Biochemist: The target is GlnH, the substrate-binding protein of a glutamine ABC transporter from Burkholderiales.

Its sequence is: MKLQMKLGSALLGFSVLMAVPATAAYAQDKKVLIVATDTAFVPFEFKQNGKYTGFDIELWEALAKKMGVQYKLQPMDFNGIIPGLQTKNIDAALAGITIKEERQKVVDFSDPYYESGISILTTTKNAATIKTVKDLADKDVAVKTGTVGVDFLKKEQPLAKLKLFPNIDNAFLDLATGRVAAVVHDTPNVQYYAATAGKGRVVVTGALKSGDFYGVAFPKGSPLVAKVNTALADLKKSGEYGKIYQKWFGTKPQ

The starting design, a 65-residue minibinder, is: SFSAFSPRPYSDYMEYQLEILQERIRELEEERRRGGNEDVDEQLRELREMLRELLQEMREYRRRR

Modelled complex:
């Protein structure tokens, strides 16, 4: 009795007092997580019938259920997400956020959950002449503020005349009406637009970069990183990640 | 290739894009009322044409389902 209670109490008692303040402090510090998403990034997050949906939305729902946490979605312009994590106004973010070294200096990332890249979207009329980053010299090129597409073009084609958009869908409309020569953005997003609403007007002509990865982003030092990584691994092992992926992309994950 | 990237649910994406297009048209209509210009008028004509094309594509897709 006393040894069994002391062993149980010592594990839960003092490690629980030392770990319970950490575990209980985590639970008491944040009972409802604020989870940021982009406002418009098809098919990862977008508003339909007054409700946000998409691959990022369903993935987070599955992760949150696995971790036993409650949350509130906070859709916002992409360029505010990293600053919101740095100020700790946001507890986690899924917005097709490319893991990159510069971002890792100021936020933490989960293990990768999606492989992506950067591509050129242009008009069908210009498809024969706009195929590579060199072809963008002196062209008006639409990009979403704060994205890897901006950083890539500033480095690889500084002669491109960037037109910055907080919402990528307005960049697509400017392209389709000839107000810009190209859009440079994440490959899955431009491919979906070209296959759907942009069909017959715009086409993806060049892959500029591949092998980028998306991660869930967190404030530096967040205890959620390890929990999300465990939950993500469990979802992959159980096949639930594959089912969510198949629903939104029509294929099995890589 | 499109076969490796099959949009599902296709109709949901088209409805989303329809809403984006309609919102842009409403914004330009408001700008026109505040003293728009020839470029605003041209953009409205082009976007309204895109709206007609998108609605036609959605009707054709629904008929094939």

How does it sit on the target?

Structural biologist: Every structure and change in binding here is computed, not measured. The binder has an opening loop and two helices. On the first helix, Y13 and Y16 lie against target V42 and F46, while Y10 and M14 meet target T196. The second helix covers target A176 and T177, and its acidic residues pair with target R179, K199 and R201.

Biochemist: Let's compare each design with the best so far, the parent sequence. What does S6->E do in the binder's loop?

Structural biologist: Predicted affinity is about the same. The serine only grazes target Y192, F249 and G250, and the glutamate finds no steady partner, so little seems to be lost or gained. S6 stays.

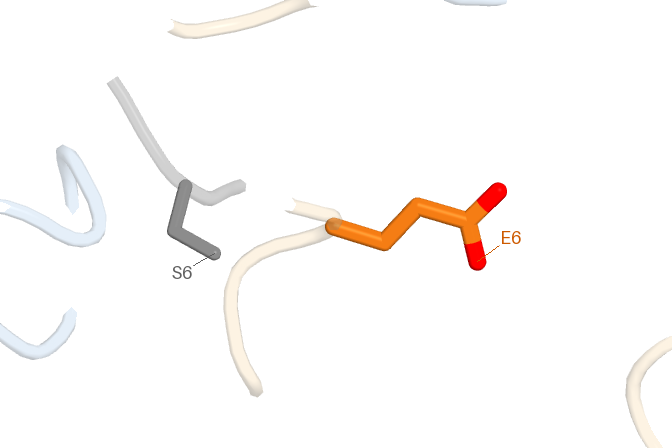
S6->E, with the old binder laid onto the new pose, the old side chain gray and the new one orange; target residues, blue in the close-ups, are too distant to be drawn here. Dashes in these pictures mark polar contacts in a single prediction; a bond that most other predictions lack is treated as absent in the text.

Biochemist: And E49->M, on the second helix?

Structural biologist: The modelled interaction hardly changes. Either side chain just brushes target R201, which suggests that this particular negative charge is dispensable. The edit is not carried forward.

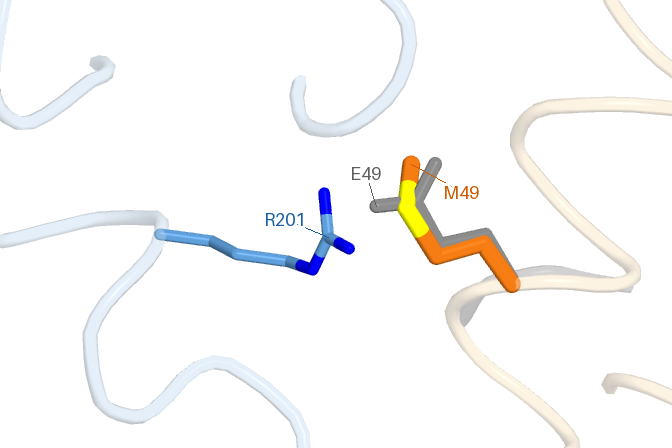
E49->M beside target R201.

Biochemist: What happens with E19->P in the first helix?

Structural biologist: Predicted binding holds level, so E19 stays. Its faint contact with target K47 disappears. Proline can distort a helix, and contacts do shift: binder Y13 leaves target F46, binder M14 leaves target T196, and binder E31 replaces D39 in a salt bridge to target R179. The gains and losses may offset each other.

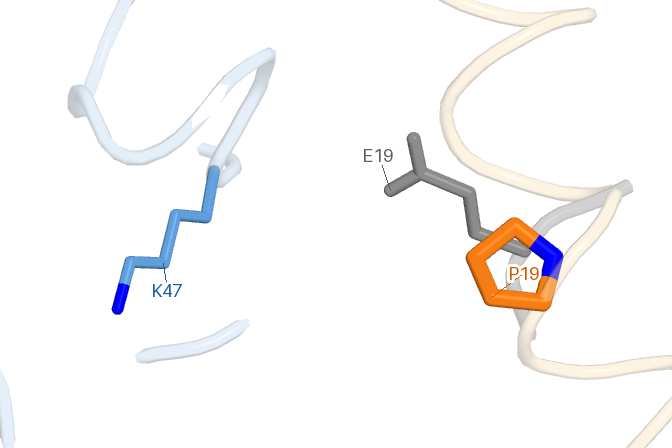
E19->P with target K47.

Biochemist: How does Y16->I fare?

Structural biologist: It is a poorer predicted binder and is dropped. The tyrosine rests against target V42, F46 and D169 and hydrogen-bonds to D169. Isoleucine keeps only F46, and binder Y13 loses its own contact with that residue. A short, branched hydrocarbon probably cannot span both the hydrophobic patch and the acid beside it.

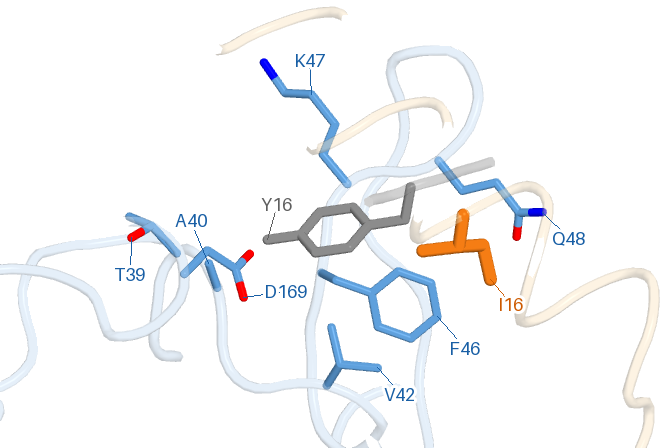
Y16->I among target residues including V42, F46 and D169.

Biochemist: What about E15->D?

Structural biologist: Predicted affinity is essentially unmoved, and E15 remains. Both acids only skim target Q48. The contact from binder Y13 to target F46 goes, as does the salt bridge from binder R24 to target D174, so neither appears essential.

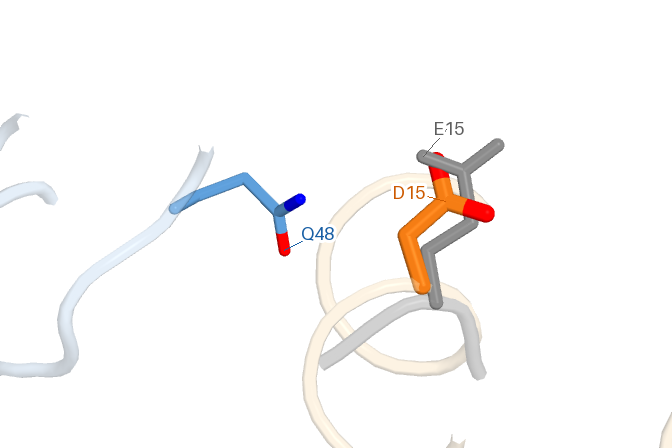
E15->D near target Q48.

Biochemist: And D12->A?

Structural biologist: That is predicted to boost binding. The aspartate touches and hydrogen-bonds to target Q48, whereas alanine settles against target F46. A methyl group plausibly suits that aromatic ring better than a charge does, though a salt bridge also appears between binder E49 and target R201. This design becomes the parent sequence.

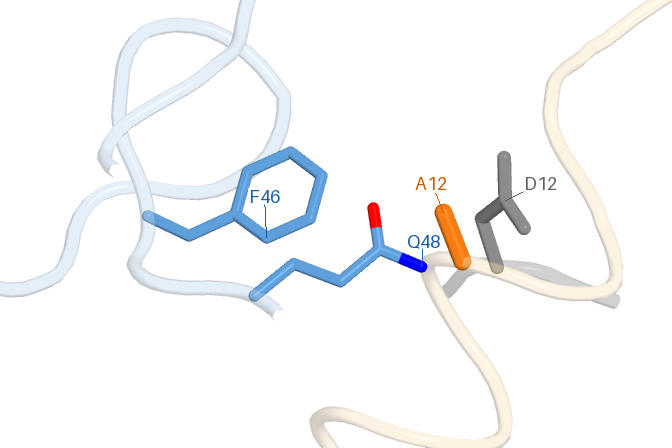
D12->A with target F46 and Q48.

Biochemist: What does R24->L do?

Structural biologist: Predicted affinity falls sharply, and R24 is retained. In the parent sequence the arginine lies along target L173. With leucine the binder has no reliably predicted placement, so there are no new contacts to explain the fall. Arginine's length and charge may suit a spot beside target D174, but that is conjecture.

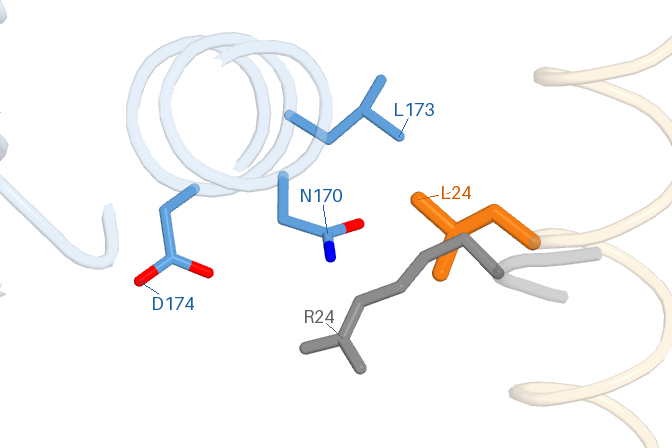
R24->L with target N170, L173 and D174.

Biochemist: How about P9->A, early in the first helix?

Structural biologist: The modelled interaction gets stronger, so A9 joins A12 in the parent sequence. Proline sits against target W248, while alanine merely grazes target K247, and the bridge from binder E49 to target R201 is lost. The contacts don't explain the gain. Perhaps a less constrained backbone helps the helix settle.

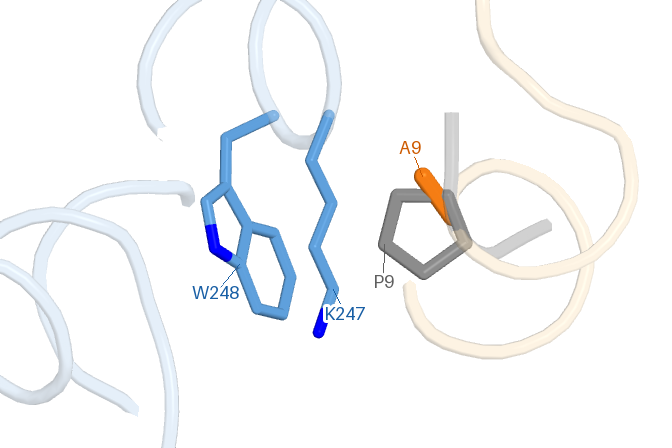
P9->A beside target K247 and W248.

Biochemist: What comes of F5->L in the loop?

Structural biologist: It makes no appreciable difference to predicted binding. Leucine rests more firmly on target W248 and F249 than phenylalanine does, but binder Y10 loses target T196. That may be an even trade, and F5 stays.

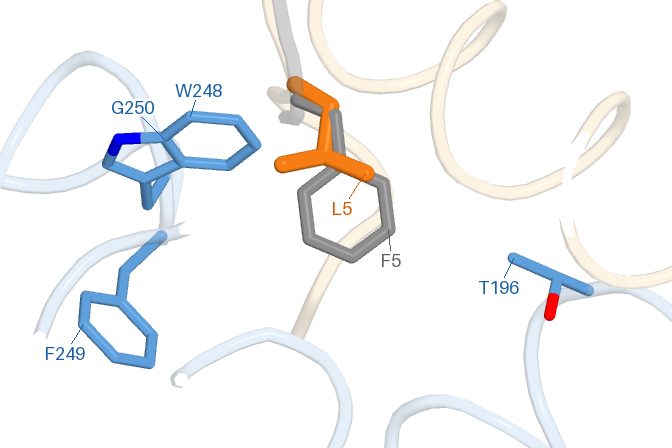
F5->L with target T196, W248, F249 and G250.

Biochemist: And Y13->D, on the first helix?

Structural biologist: The modelled interaction gets weaker. The tyrosine fills a largely hydrophobic site formed by target V42, P43, F46, Y192, T196 and W248, and hydrogen-bonds to the W248 backbone. Aspartate gains a hydrogen bond to T196 but gives up P43, F46 and W248. It is probably too small and too charged for this site, and the edit is discarded.

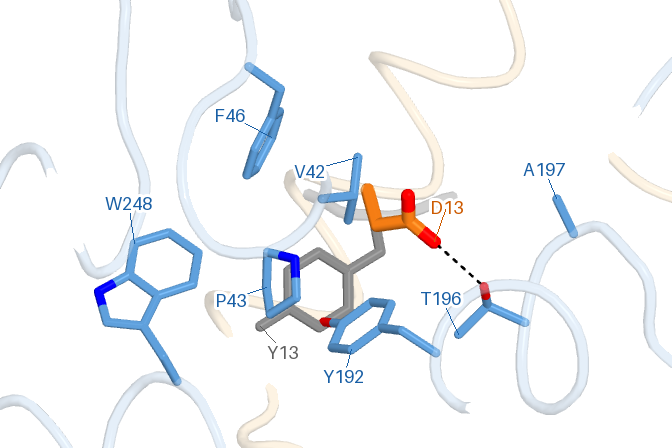
Y13->D among target residues including V42, F46, Y192, T196 and W248.

Biochemist: What about Y13->W?

Structural biologist: This edit is also predicted to diminish binding, so Y13 remains. Tryptophan keeps target V42, Y192 and T196 and picks up Y193 and A197, but it too loses P43, F46 and W248. The larger ring seems to sit toward one side of the site, so bulk alone does not appear to help.

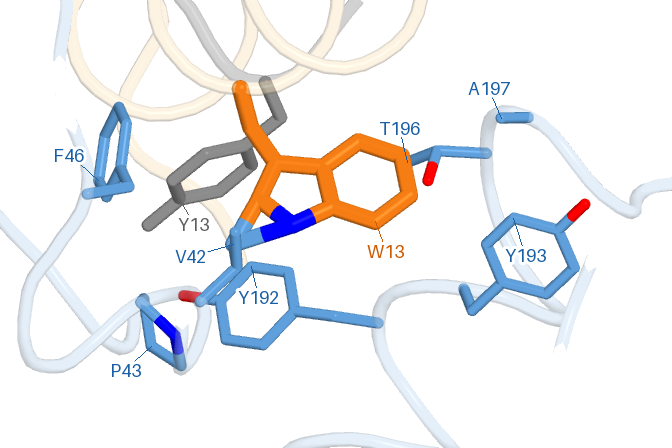
Y13->W with target residues including V42, Y192, Y193 and A197.

Biochemist: How does the L21->F design do?

Structural biologist: Its predicted affinity falls, and it is set aside. Leucine scarcely reaches target L173, while phenylalanine presses against both L173 and A197. Binder Q17 loses its hydrogen bond to target D169, although the second helix gains salt bridges. The ring may crowd its neighbours, but the contacts give no clear cause.

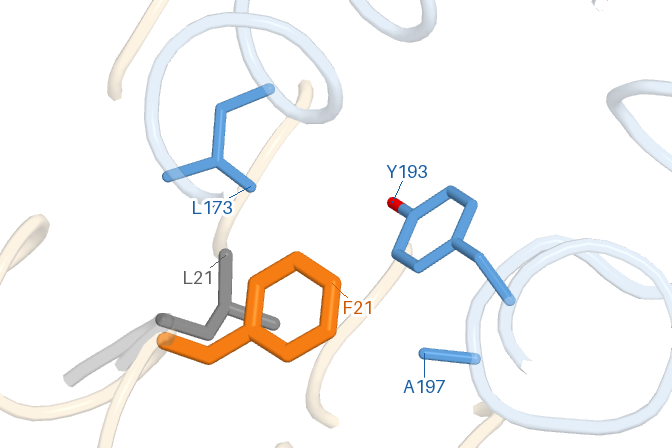
L21->F beside target L173, Y193 and A197.

Biochemist: What is the effect of Y10->D?

Structural biologist: The design is a poorer predicted binder, so Y10 stays. The tyrosine leans on target T196, whereas aspartate only brushes target Y192. Binder Y13 also loses target P43, F46 and its hydrogen bond to the W248 backbone. I infer that the ring at position 10 helps seat this end of the helix.

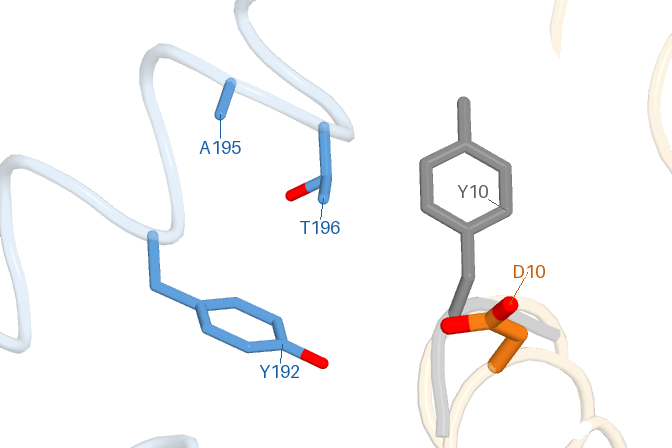
Y10->D with target Y192, A195 and T196.

Biochemist: And A12->V?

Structural biologist: The modelled interaction is about as strong as before. Valine keeps alanine's contact with target F46 and its backbone hydrogen bond to target Q48, and adds some packing against Q48. Either small nonpolar residue seems adequate, and the parent sequence keeps alanine.

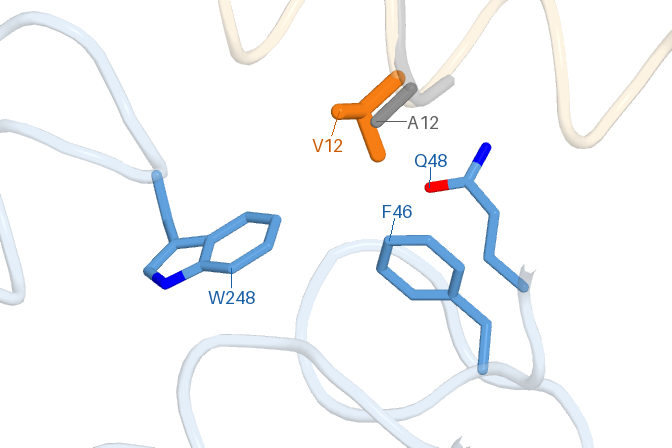
A12->V near target F46, Q48 and W248.

Biochemist: What does Y16->H give?

Structural biologist: A comparable predicted binder, so Y16 stays. Histidine keeps target V42 and F46 and the hydrogen bond to target D169, and adds one to the backbone of target K47. Set beside the isoleucine result, this suggests that the position suits a flat ring able to hydrogen-bond.

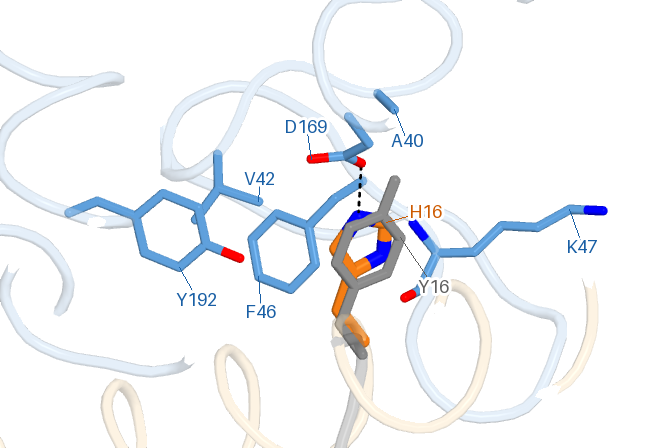
Y16->H among target residues including V42, F46, K47 and D169.

Biochemist: How about Y13->I?

Structural biologist: Predicted affinity holds steady, and the edit is not adopted. Isoleucine loses the hydrogen bond to target W248 but still touches V42, F46, Y192 and W248. Neither aspartate nor tryptophan keeps that spread, so covering the site probably matters more than the hydroxyl. Binder Q17 also swaps its hydrogen bond to target D169 for one to T196.

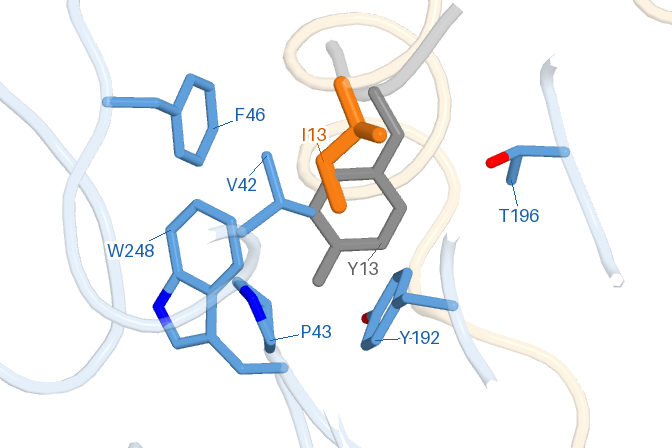
Y13->I with target V42, P43, F46, Y192, T196 and W248.

Biochemist: And Q17->Y, one helical turn along?

Structural biologist: Predicted affinity rises. Glutamine hydrogen-bonds to target D169 and Y192 and contacts Y192, Y193 and A197. Tyrosine gives up those hydrogen bonds, keeps Y193 and A197, and reaches target V42. Burying a ring among these residues is plausibly worth more than polar bonds that compete with water. Y17 enters the parent sequence.

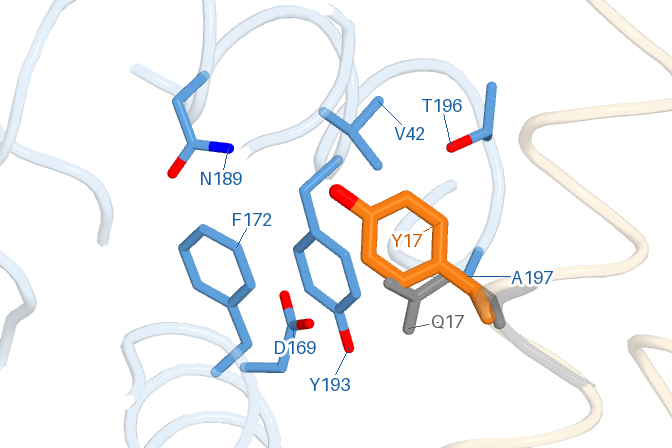
Q17->Y among target residues including V42, D169, Y193 and A197.

Biochemist: What does Y13->I do with Y17 in place?

Structural biologist: Again, predicted binding is much the same. Isoleucine retains the tyrosine's partners apart from target P43, though it lacks the hydrogen bond to target W248. Nearby, binder S6 and A9 gain contacts with target K247 and W248, respectively. The tolerance holds with either neighbour at position 17, and Y13 stays.

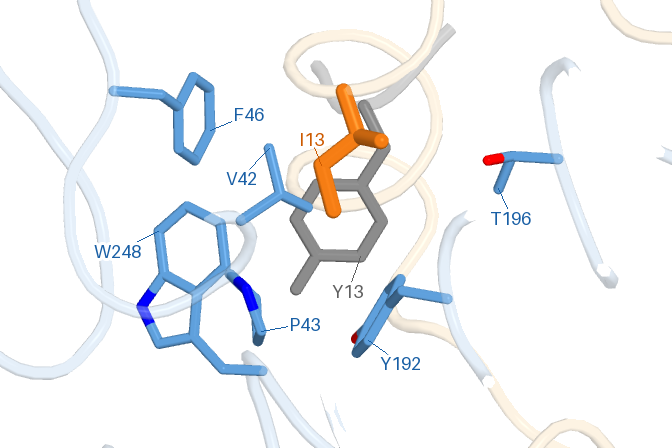
Y13->I in the Y17 design, with target residues including V42, F46, Y192 and W248.

Biochemist: Which design is best overall?

Structural biologist: The one carrying D12->A, P9->A and Q17->Y. It is a far better predicted binder than the start, and its interface is modelled with confidence.

Its sequence is: SFSAFSPRAYSAYMEYYLEILQERIRELEEERRRGGNEDVDEQLRELREMLRELLQEMREYRRRR

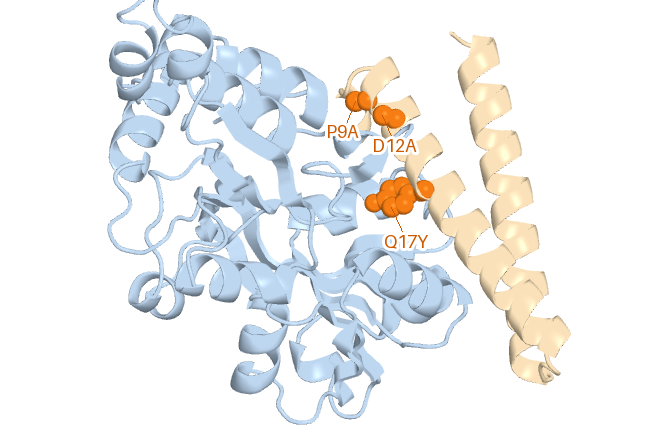
The whole final complex, with the target pale blue, the binder pale orange and the side chains from P9->A, D12->A and Q17->Y as orange spheres.

Biochemist: So what does this target want from a binder?

Structural biologist: The predictions favor a first helix that covers the hydrophobic surface around target V42, F46, Y192, Y193 and W248. On the binder, that means tyrosine or isoleucine at 13, tyrosine over glutamine at 17, and a small nonpolar residue at 12. Position 16 suits a ring that can hydrogen-bond to target D169, either tyrosine or histidine. They also favor alanine over proline at 9, and keeping Y10, L21 and especially R24. The second helix supplies acids opposite target R179, K199 and R201, though its only edit, at 49, leaves their worth mostly untested.

The edits tried at binder positions 5, 6, 15, 19 and 49 make little predicted difference. The ones to avoid are aspartate at 10 or 13, tryptophan at 13, isoleucine at 16, phenylalanine at 21 and, above all, leucine at 24.